# Tuning a nanobody against a DNA alkylation repair protein

The target is a DNA alkylation repair protein from Bacillota: MDKYNKMRILFEQYSNSEKAREMSKYMRNMFKFYGIPTPIRKSLYKDFLKEEKQSKQVDWNFLNQCFQDEHREFQYLVYDYLIKLNKFLSYEDISKIENYIRNKQWWDTIDFFDQELEPLG

The starting nanobody, numbered sequentially along its chain: QVQLQESGGGLVQAGGSLRLSCAASGSSISGYFVGWYRQAPGKLRELVAAIPDGTYTYYADSVKGRFTISRDNAKNTVYLQMNSLKAEDTAVYYCNAFRLLSSALYDYWGQGTQVTVSS

Predicted structure:
Amino acid sequence: MDKYNKMRILFEQYSNSEKAREMSKYMRNMFKFYGIPTPIRKSLYKDFLKEEKQSKQVDWNFLNQCFQDEHREFQYLVYDYLIKLNKFLSYEDISKIENYIRNKQWWDTIDFFDQELEPLG
Amino acid sequence: QVQLQESGGGLVQAGGSLRLSCAASGSSISGYFVGWYRQAPGKLRELVAAIPDGTYTYYADSVKGRFTISRDNAKNTVYLQMNSLKAEDTAVYYCNAFRLLSSALYDYWGQGTQVTVSS
């Protein structure tokens, strides 16, 4: 089972339909949610991200799979992953990140791009 | 591999207290994310409390302030202290331990312990 499907099973296991409805309503129903509060969500993949960082390279195939998922928690995972591994990003990777920003134009995404990637530039 | 065994359930009057234990065997659960779930008849299983490896704890809104999760890695055990119990807390309570790595997902469940809160 690949990394994305392992993560999806875990997110489904920790989903909460009442919280998902509240989070979606707060975002004017623009996004689906599993309903996983942020402290829990970050804890779910803490060790995963630590191991990913030890590989010293970004797994873009995994990030693309996550980004295509309709649930907003996967988009947050993509950005947490890129923050965690930001020192392994290069100028050639900036276009991939810009594509994520354009495809999911939300202020959190734009804020991440401006703050986390400016030193690369 | 890890095996989980819950204990401490039973019948208690509303307003009472119970302490559930989740004893792990086979391997240490240090480094595992441990959660307590509950399932009442005809309802979906819901996360009640969770304790990642570390000091952070999570509680569902319905139990916040009444339930306390803790872990004792030396005894390889996680506890759920349940105070001010209500009839709606009646359920089978399950312990879950998982660890997600890049290479693997380890996901273990206990068999459950019944908690019944009478009015």
């Amino acid at each position: 089972m690949d990394k994305y499907n392992k993560m999806r099973i875990l997110f489904e296991q920790y989903s909460n339909s009442e919280k998902a409805r509240e989070m979606s309503k707060y975002m004017r129903n623009m996004f689906k949610f599993y309903g996983i509060p942020t402290p829990i969500r970050k804890s779910l993949y803490k060790d995963f991200l630590k191991e990913e960082k030890q590989s010293k390279q970004v797994d873009w195939n995994f990030l693309n799979q996550c980004f295509q998922d309709e649930h907003r928690e996967f988009q947050y995972l993509v950005y947490d992953y890129l923050i965690k591994l930001n020192k392994f990003l290069s100028y050639e990777d900036i276009s991939k990140i810009e594509n994520y920003i354009r495809n999911k134009q939300w202020w959190d995404t734009i804020d991440f791009f401006d703050q986390e990637l400016e030193p690369l530039g | 591999q890890v095996q989980l065994q819950e204990s401490g359930g039973g019948l208690v009057q509303a307003g009472g207290s119970l302490r559930l234990s989740c004893a792990a065997s086979g391997s240490s659960i240090s480094g595992y994310f441990v959660g307590w779930y509950r399932q009442a008849p005809g309802k979906l299983r819901e996360l009640v409390a969770a304790i990642p490896d570390g000091t952070y704890t999570y509680y569902a809104d319905s139990v916040k302030g009444r339930f306390t999760i803790s872990r004792d890695n030396a005894k390889n055990t996680v506890y759920l202290q349940m105070n001010s119990l209500k009839a709606e807390d009646t359920a089978v309570y399950y312990c879950n331990a998982f660890r997600l790595l890049s290479s693997a997902l380890y996901d273990y469940w206990g068999q459950g312990t019944q908690v019944t809160v009478s009015s």

All structures here are computed rather than measured, so read every effect on binding as a prediction.

## Round 1

What does L to F at position 101, in the binder's CDR3 loop, do?

Prediction: The variant ranks about the same. The model cannot settle on a placement for the starting design, whereas F101 lies against target D47 and E51. That brings no advantage, so the starting sequence remains the working design.

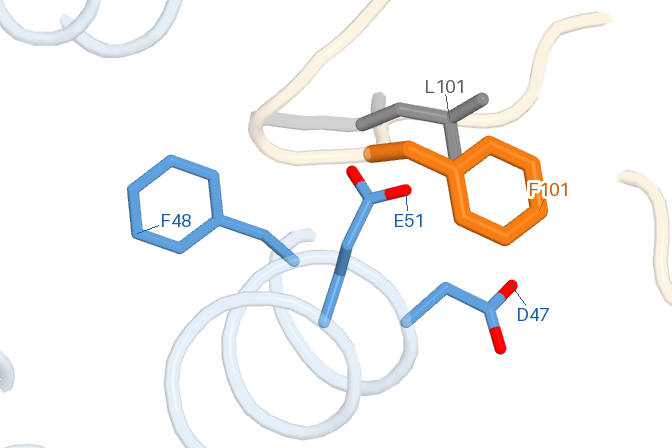
L to F at position 101, with the old side chain gray, the new one orange, and target D47, F48 and E51 blue. Each close-up shows one of several predicted models, with close polar atoms joined by dashes; the description keeps to bonds found in a majority of the models.

## Round 2

How about S to G at position 102, next door in CDR3?

Prediction: It ranks worse. Glycine removes a hydroxyl and loosens the backbone, but neither version is placed reliably, so contacts cannot explain the result. S102 stays.

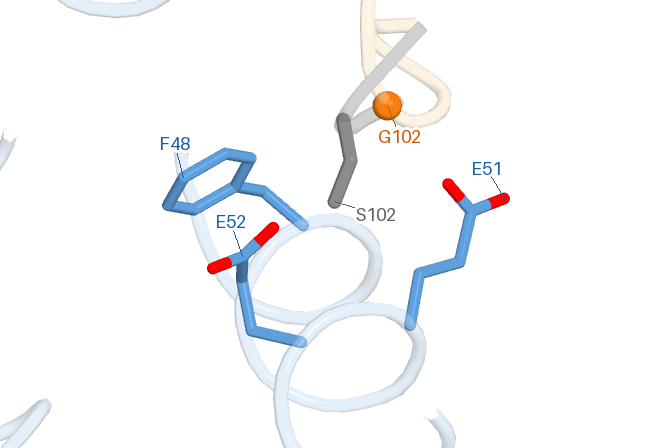
S to G at position 102, with target F48, E51 and E52.

## Round 3

What comes of pairing V to M at position 34 in CDR1 with F to V at position 98 in CDR3?

Prediction: The pair ranks far better and becomes the working design. The binder now has a defined placement, with V98 against L10 and Y14 on a target helix, while M34 makes no consistent target contact. A compact hydrophobic residue may fit that surface better than a ring, but M34 could help indirectly, so neither change earns the credit alone.

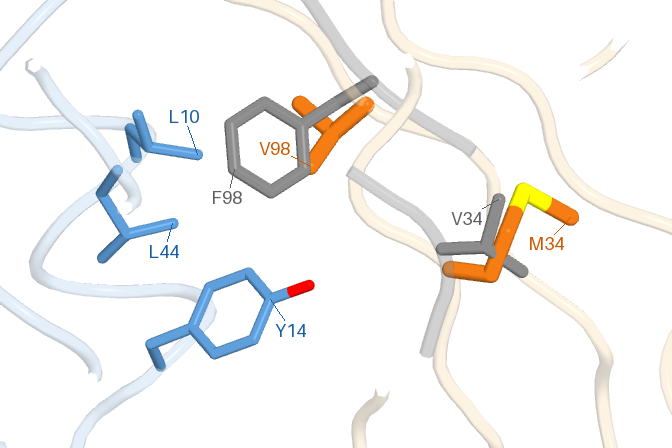
V to M at position 34 and F to V at position 98, with target L10, Y14 and L44.

## Round 4

What happens with L to K at position 101 in CDR3?

Prediction: The change is predicted to diminish binding, so L101 stays. Leucine rests against target D47 and E51, whereas lysine forms a salt bridge with E51. Other contacts shift, and binder L100 loses its backbone hydrogen bond to target F48. The new charge pair may come at the expense of the loop's fit.

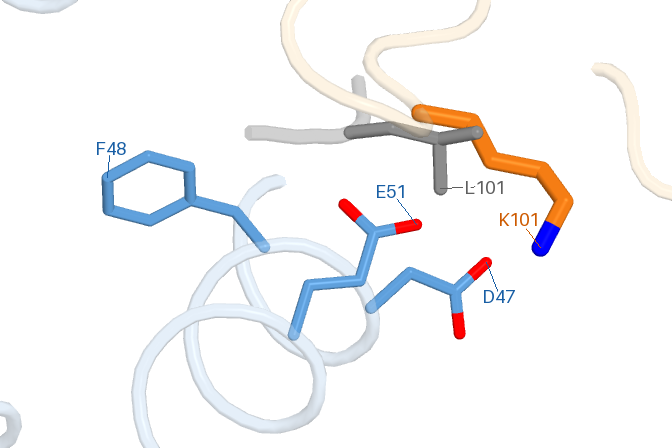
L to K at position 101, with target D47, F48 and E51.

## Round 5

How does L to Q at position 105 in CDR3 fare?

Prediction: This is a poorer predicted binder. L105 touches target K6 and I9, but glutamine keeps only K6, and binder S103 swaps its hydrogen bond from target K6 to E51. Leucine stays, probably the better partner for hydrophobic I9.

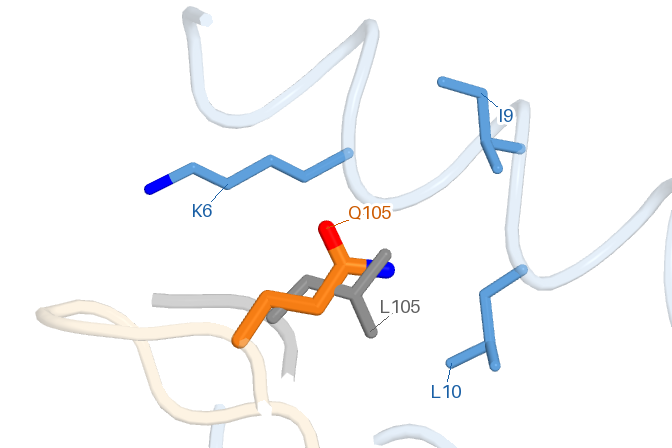
L to Q at position 105, with target K6, I9 and L10.

## Round 6

What follows from R to N at position 99 in CDR3?

Prediction: The variant is far less likely to bind, by the model. R99 forms a salt bridge with target D47, and with asparagine the binder has no reliable placement. A short, neutral side chain may be unable to hold that acid. R99 is kept.

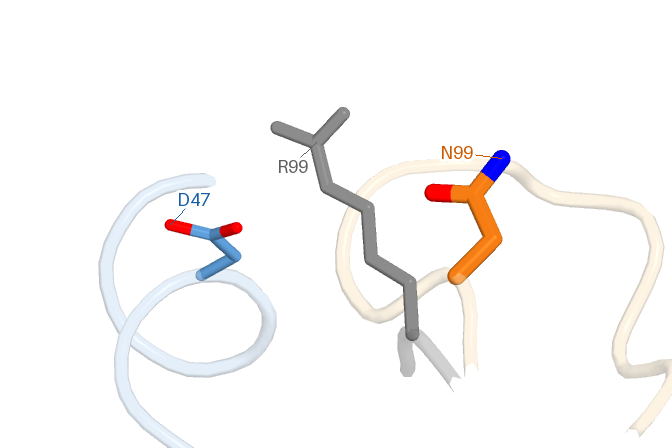
R to N at position 99, overlaid on the earlier design's pose, with target D47.

## Round 7

And R to H at position 99?

Prediction: The ranking is essentially unchanged. Histidine replaces the salt bridge with a hydrogen bond and close contact to target D47. Since histidine is often neutral, engaging this acid may matter more than carrying a full charge. The working design keeps arginine.

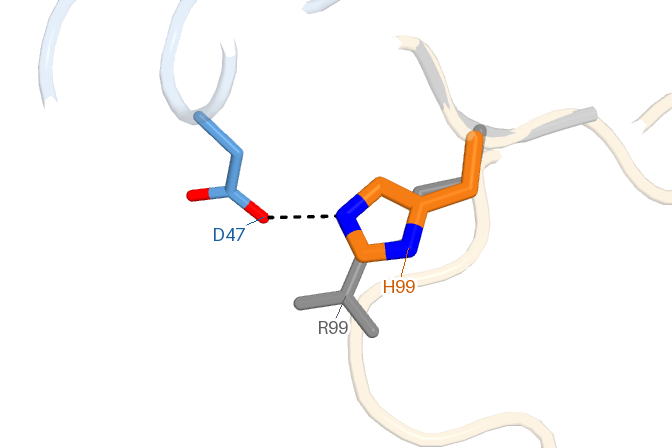
R to H at position 99, with target D47.

## Round 8

What does P to M at position 52 do in CDR2?

Prediction: Predicted binding holds about level. Proline touches target S43, while methionine meets I40. Binder A50 and L100 gain contacts as F33 and Y56 lose some, which looks like an even trade. P52 remains.

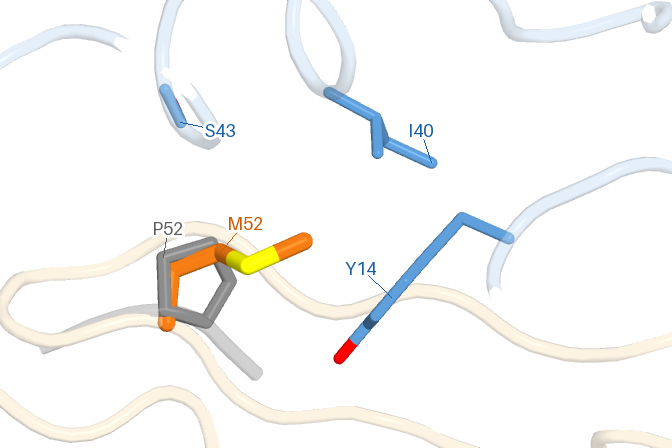
P to M at position 52, with target Y14, I40 and S43.

## Round 9

How about N to H at position 96, at the base of CDR3?

Prediction: It ranks worse, and N96 stays. Asparagine hydrogen-bonds to target Q13, whereas histidine bonds to and leans on Y14. Binder D107 picks up a hydrogen bond to Q13, apparently without making up for the original arrangement.

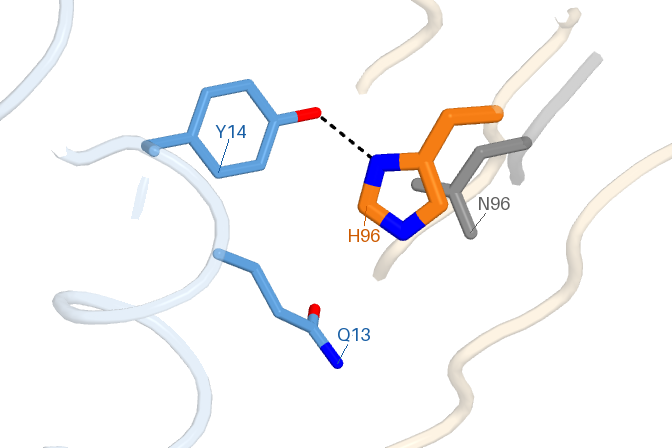
N to H at position 96, with target Q13 and Y14.

## Round 10

What if CDR3 takes both N to Y at position 96 and S to H at position 102?

Prediction: The result is a far poorer predicted binder and is set aside. N96 hydrogen-bonds to target Q13, while S102 touches F48 and bonds to E51 and E52. With both replaced, no dependable placement emerges. The rings may crowd these sites, though either change could be responsible.

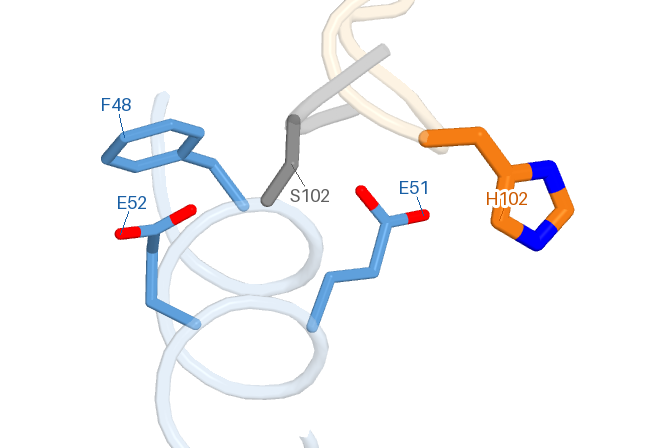
S to H at position 102, with target F48, E51 and E52.

## Round 11

What is the effect of F to E at position 33 in CDR1?

Prediction: It is predicted to diminish binding sharply. F33 sits against target Y14, I40, S43 and L44, and glutamate leaves the binder's placement uncertain. Burying a charge on this largely hydrophobic patch is probably costly. The change is dropped.

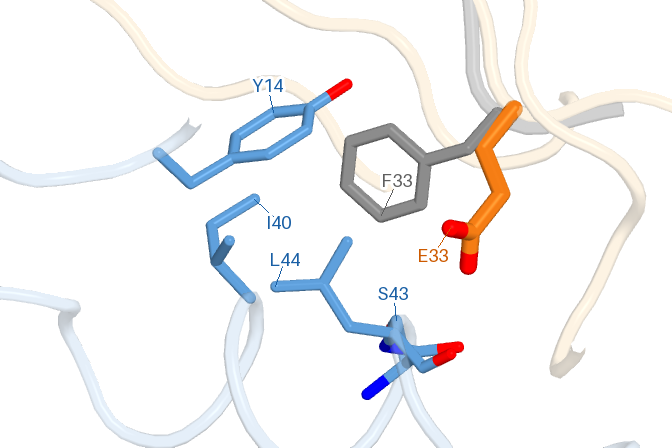
F to E at position 33, overlaid on the earlier design's pose, with target Y14, I40, S43 and L44.

## Round 12

How does D to N at position 107 in CDR3 play out?

Prediction: The variant ranks better, and N107 joins the working design. Aspartate only grazes target Q13, but asparagine hydrogen-bonds to it. An amide of nearly the same size can donate as well as accept hydrogen bonds, which plausibly suits the target's glutamine.

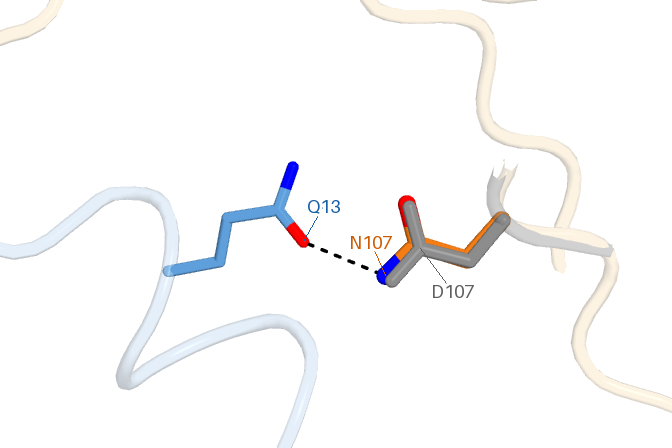
D to N at position 107, with target Q13.

## Round 13

What about S to Y at position 102 in CDR3?

Prediction: Binding becomes less likely, by the model. Tyrosine keeps the backbone hydrogen bond with target E51 and rests against it, but loses serine's contacts with F48 and E52. Binder L100 also loses its backbone bond to F48, suggesting that the ring displaces the loop. S102 stays.

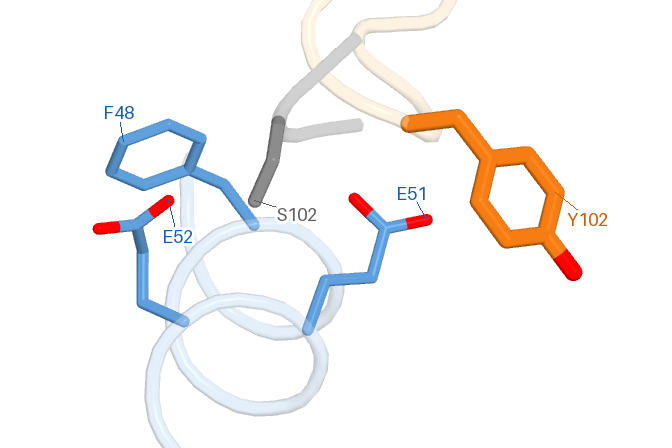
S to Y at position 102, with target F48, E51 and E52.

## Round 14

What happens when Y to L at position 58 in CDR2 accompanies R to D at position 99 in CDR3?

Prediction: The pair ranks far worse, and neither change is kept. Y58 lies against target P37 and I40, and R99 pairs with D47, but the variant cannot be placed with confidence. Repulsion between D99 and target D47 is a plausible cause, although losing the aromatic ring may also contribute.

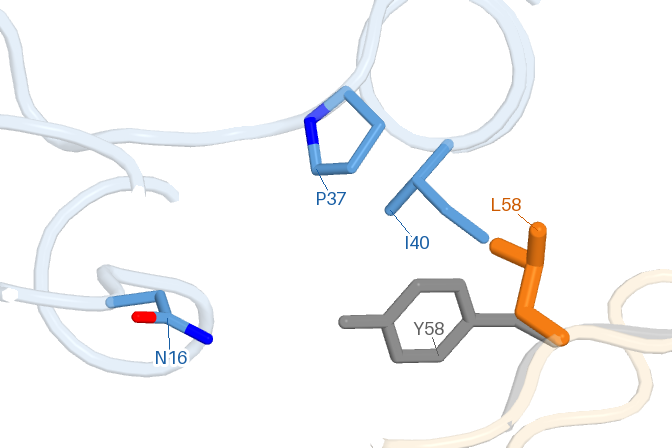
Y to L at position 58, overlaid on the earlier design's pose, with target N16, P37 and I40.

## Round 15

How does F to W at position 33 in CDR1 fare?

Prediction: This is a far poorer predicted binder, and it is discarded. Tryptophan retains the contacts with target Y14, I40, S43 and L44 and adds a hydrogen bond to the S43 backbone, while binder P52 loses touch with S43. The contacts do not explain so large a drop, but crowding is one possibility.

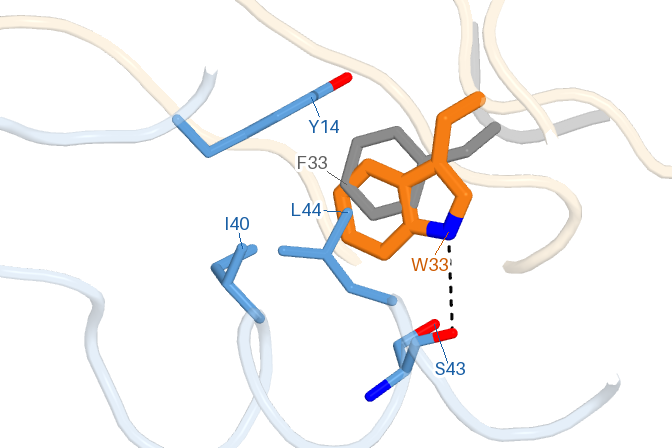
F to W at position 33, with target Y14, I40, S43 and L44.

## Round 16

What does L to D at position 105 do in CDR3?

Prediction: It ranks worse, so L105 remains. Aspartate gains a salt bridge with target K6 but gives up I9, and binder S103 again switches from target K6 to E51. Both polar replacements show this pattern, suggesting that leucine helps seat the loop.

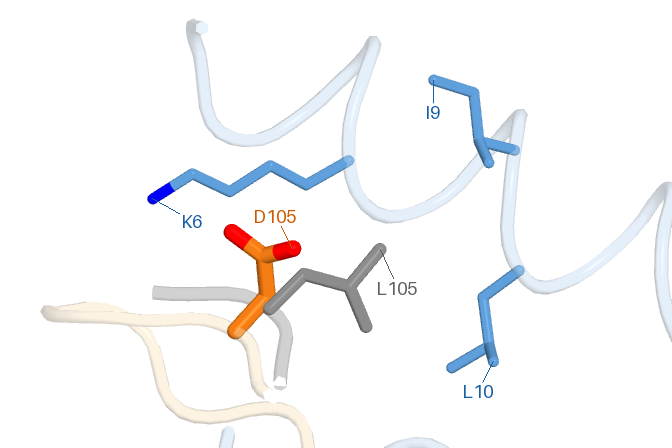
L to D at position 105, with target K6, I9 and L10.

## Round 17

What follows from F to A at position 33 in CDR1?

Prediction: The change is predicted to boost binding and enters the working design. Of phenylalanine's partners, alanine only brushes target Y14 and L44. However, binder A50 now meets Y14 and binder D53 forms a salt bridge with target K46. Removing bulk may let CDR2 settle in, even though binder D61 ends up near the like-charged target E22.

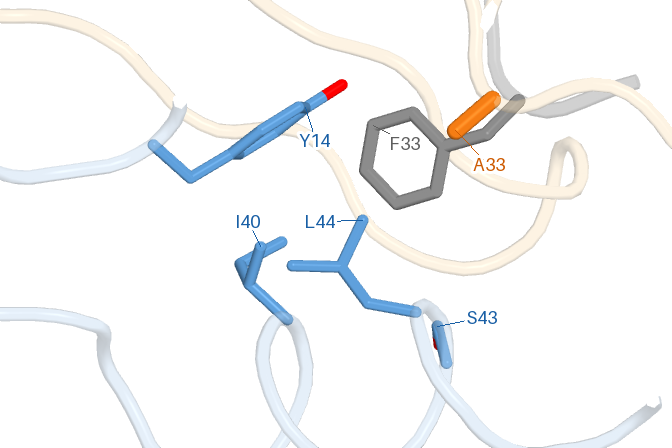
F to A at position 33, with target Y14, I40, S43 and L44.

## Round 18

And A to V at position 33?

Prediction: The two rank about equally, so A33 stays. Valine makes fuller contact with target Y14, S43 and L44, and some packing is gained elsewhere, but binder A50 and D53 lose their new interactions. These effects may cancel.

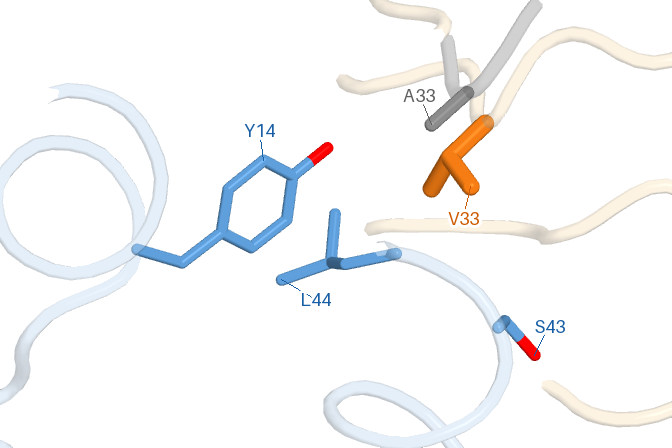
A to V at position 33, with target Y14, S43 and L44.

## Round 19

With A33 in place, what does P to M at position 52 in CDR2 do?

Prediction: Again, the ranking hardly moves. Proline touches target I40 and S43, and methionine extends that to Y14 and L44. The salt bridge from binder D53 to target K46 disappears, perhaps offsetting the gain. P52 is kept.

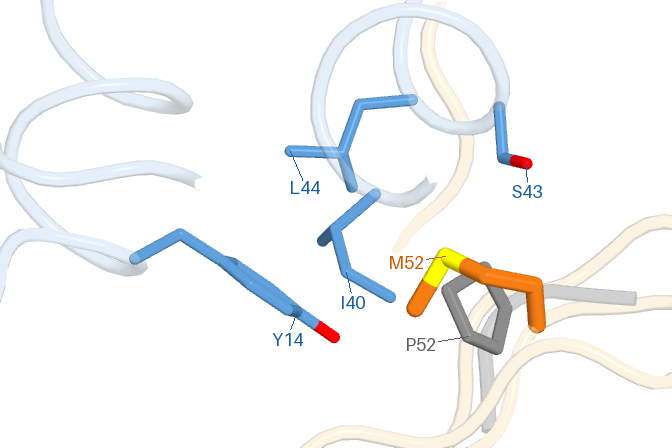
P to M at position 52, with target Y14, I40, S43 and L44.

## What this target wants from a binder

The best design comes from round 17 and carries F to A at position 33, V to M at position 34, F to V at position 98 and D to N at position 107. It ranks far better than the start, with a confidently predicted interface.

Its sequence is: QVQLQESGGGLVQAGGSLRLSCAASGSSISGYAMGWYRQAPGKLRELVAAIPDGTYTYYADSVKGRFTISRDNAKNTVYLQMNSLKAEDTAVYYCNAVRLLSSALYNYWGQGTQVTVSS

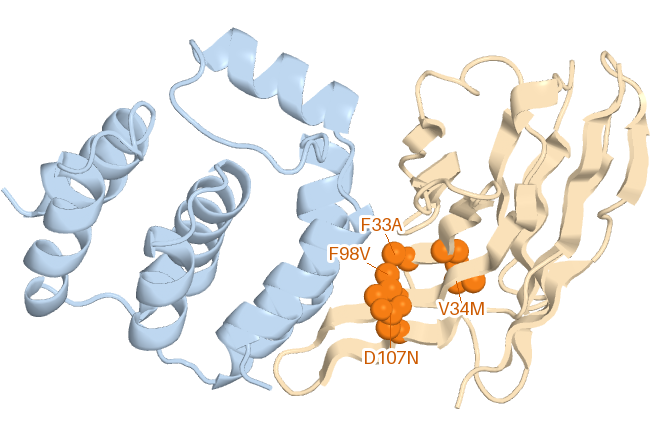
The final complex, with the target pale blue, the binder pale orange and side chains that differ from the start as orange spheres.

CDR3 carries much of the modelled interface. The predictions favor hydrophobic side chains along the target's K6 to L10 stretch, supplied by binder V98, L100 and L105, although V98 is tested only alongside M34 and L100 is never varied. They also favor a nonpolar residue at 101, a small hydrogen-bonding serine at 102, and arginine or histidine at 99 to engage target D47. Asparagines at 96 and 107 suit target Q13, which binder framework residues Y37 and W109 also contact.

At position 33, the model prefers small, nonpolar alanine or valine facing target Y14 and L44. In CDR2, position 52 accepts proline or methionine, while Y56 and Y58 cover target P37, P39 and I40.

The predictions argue against glutamate or tryptophan at 33, histidine at 96, asparagine at 99, lysine at 101, glycine or tyrosine at 102, and polar residues at 105. Several of these add a salt bridge or hydrogen bond and still rank worse, so weigh each new contact against what it displaces.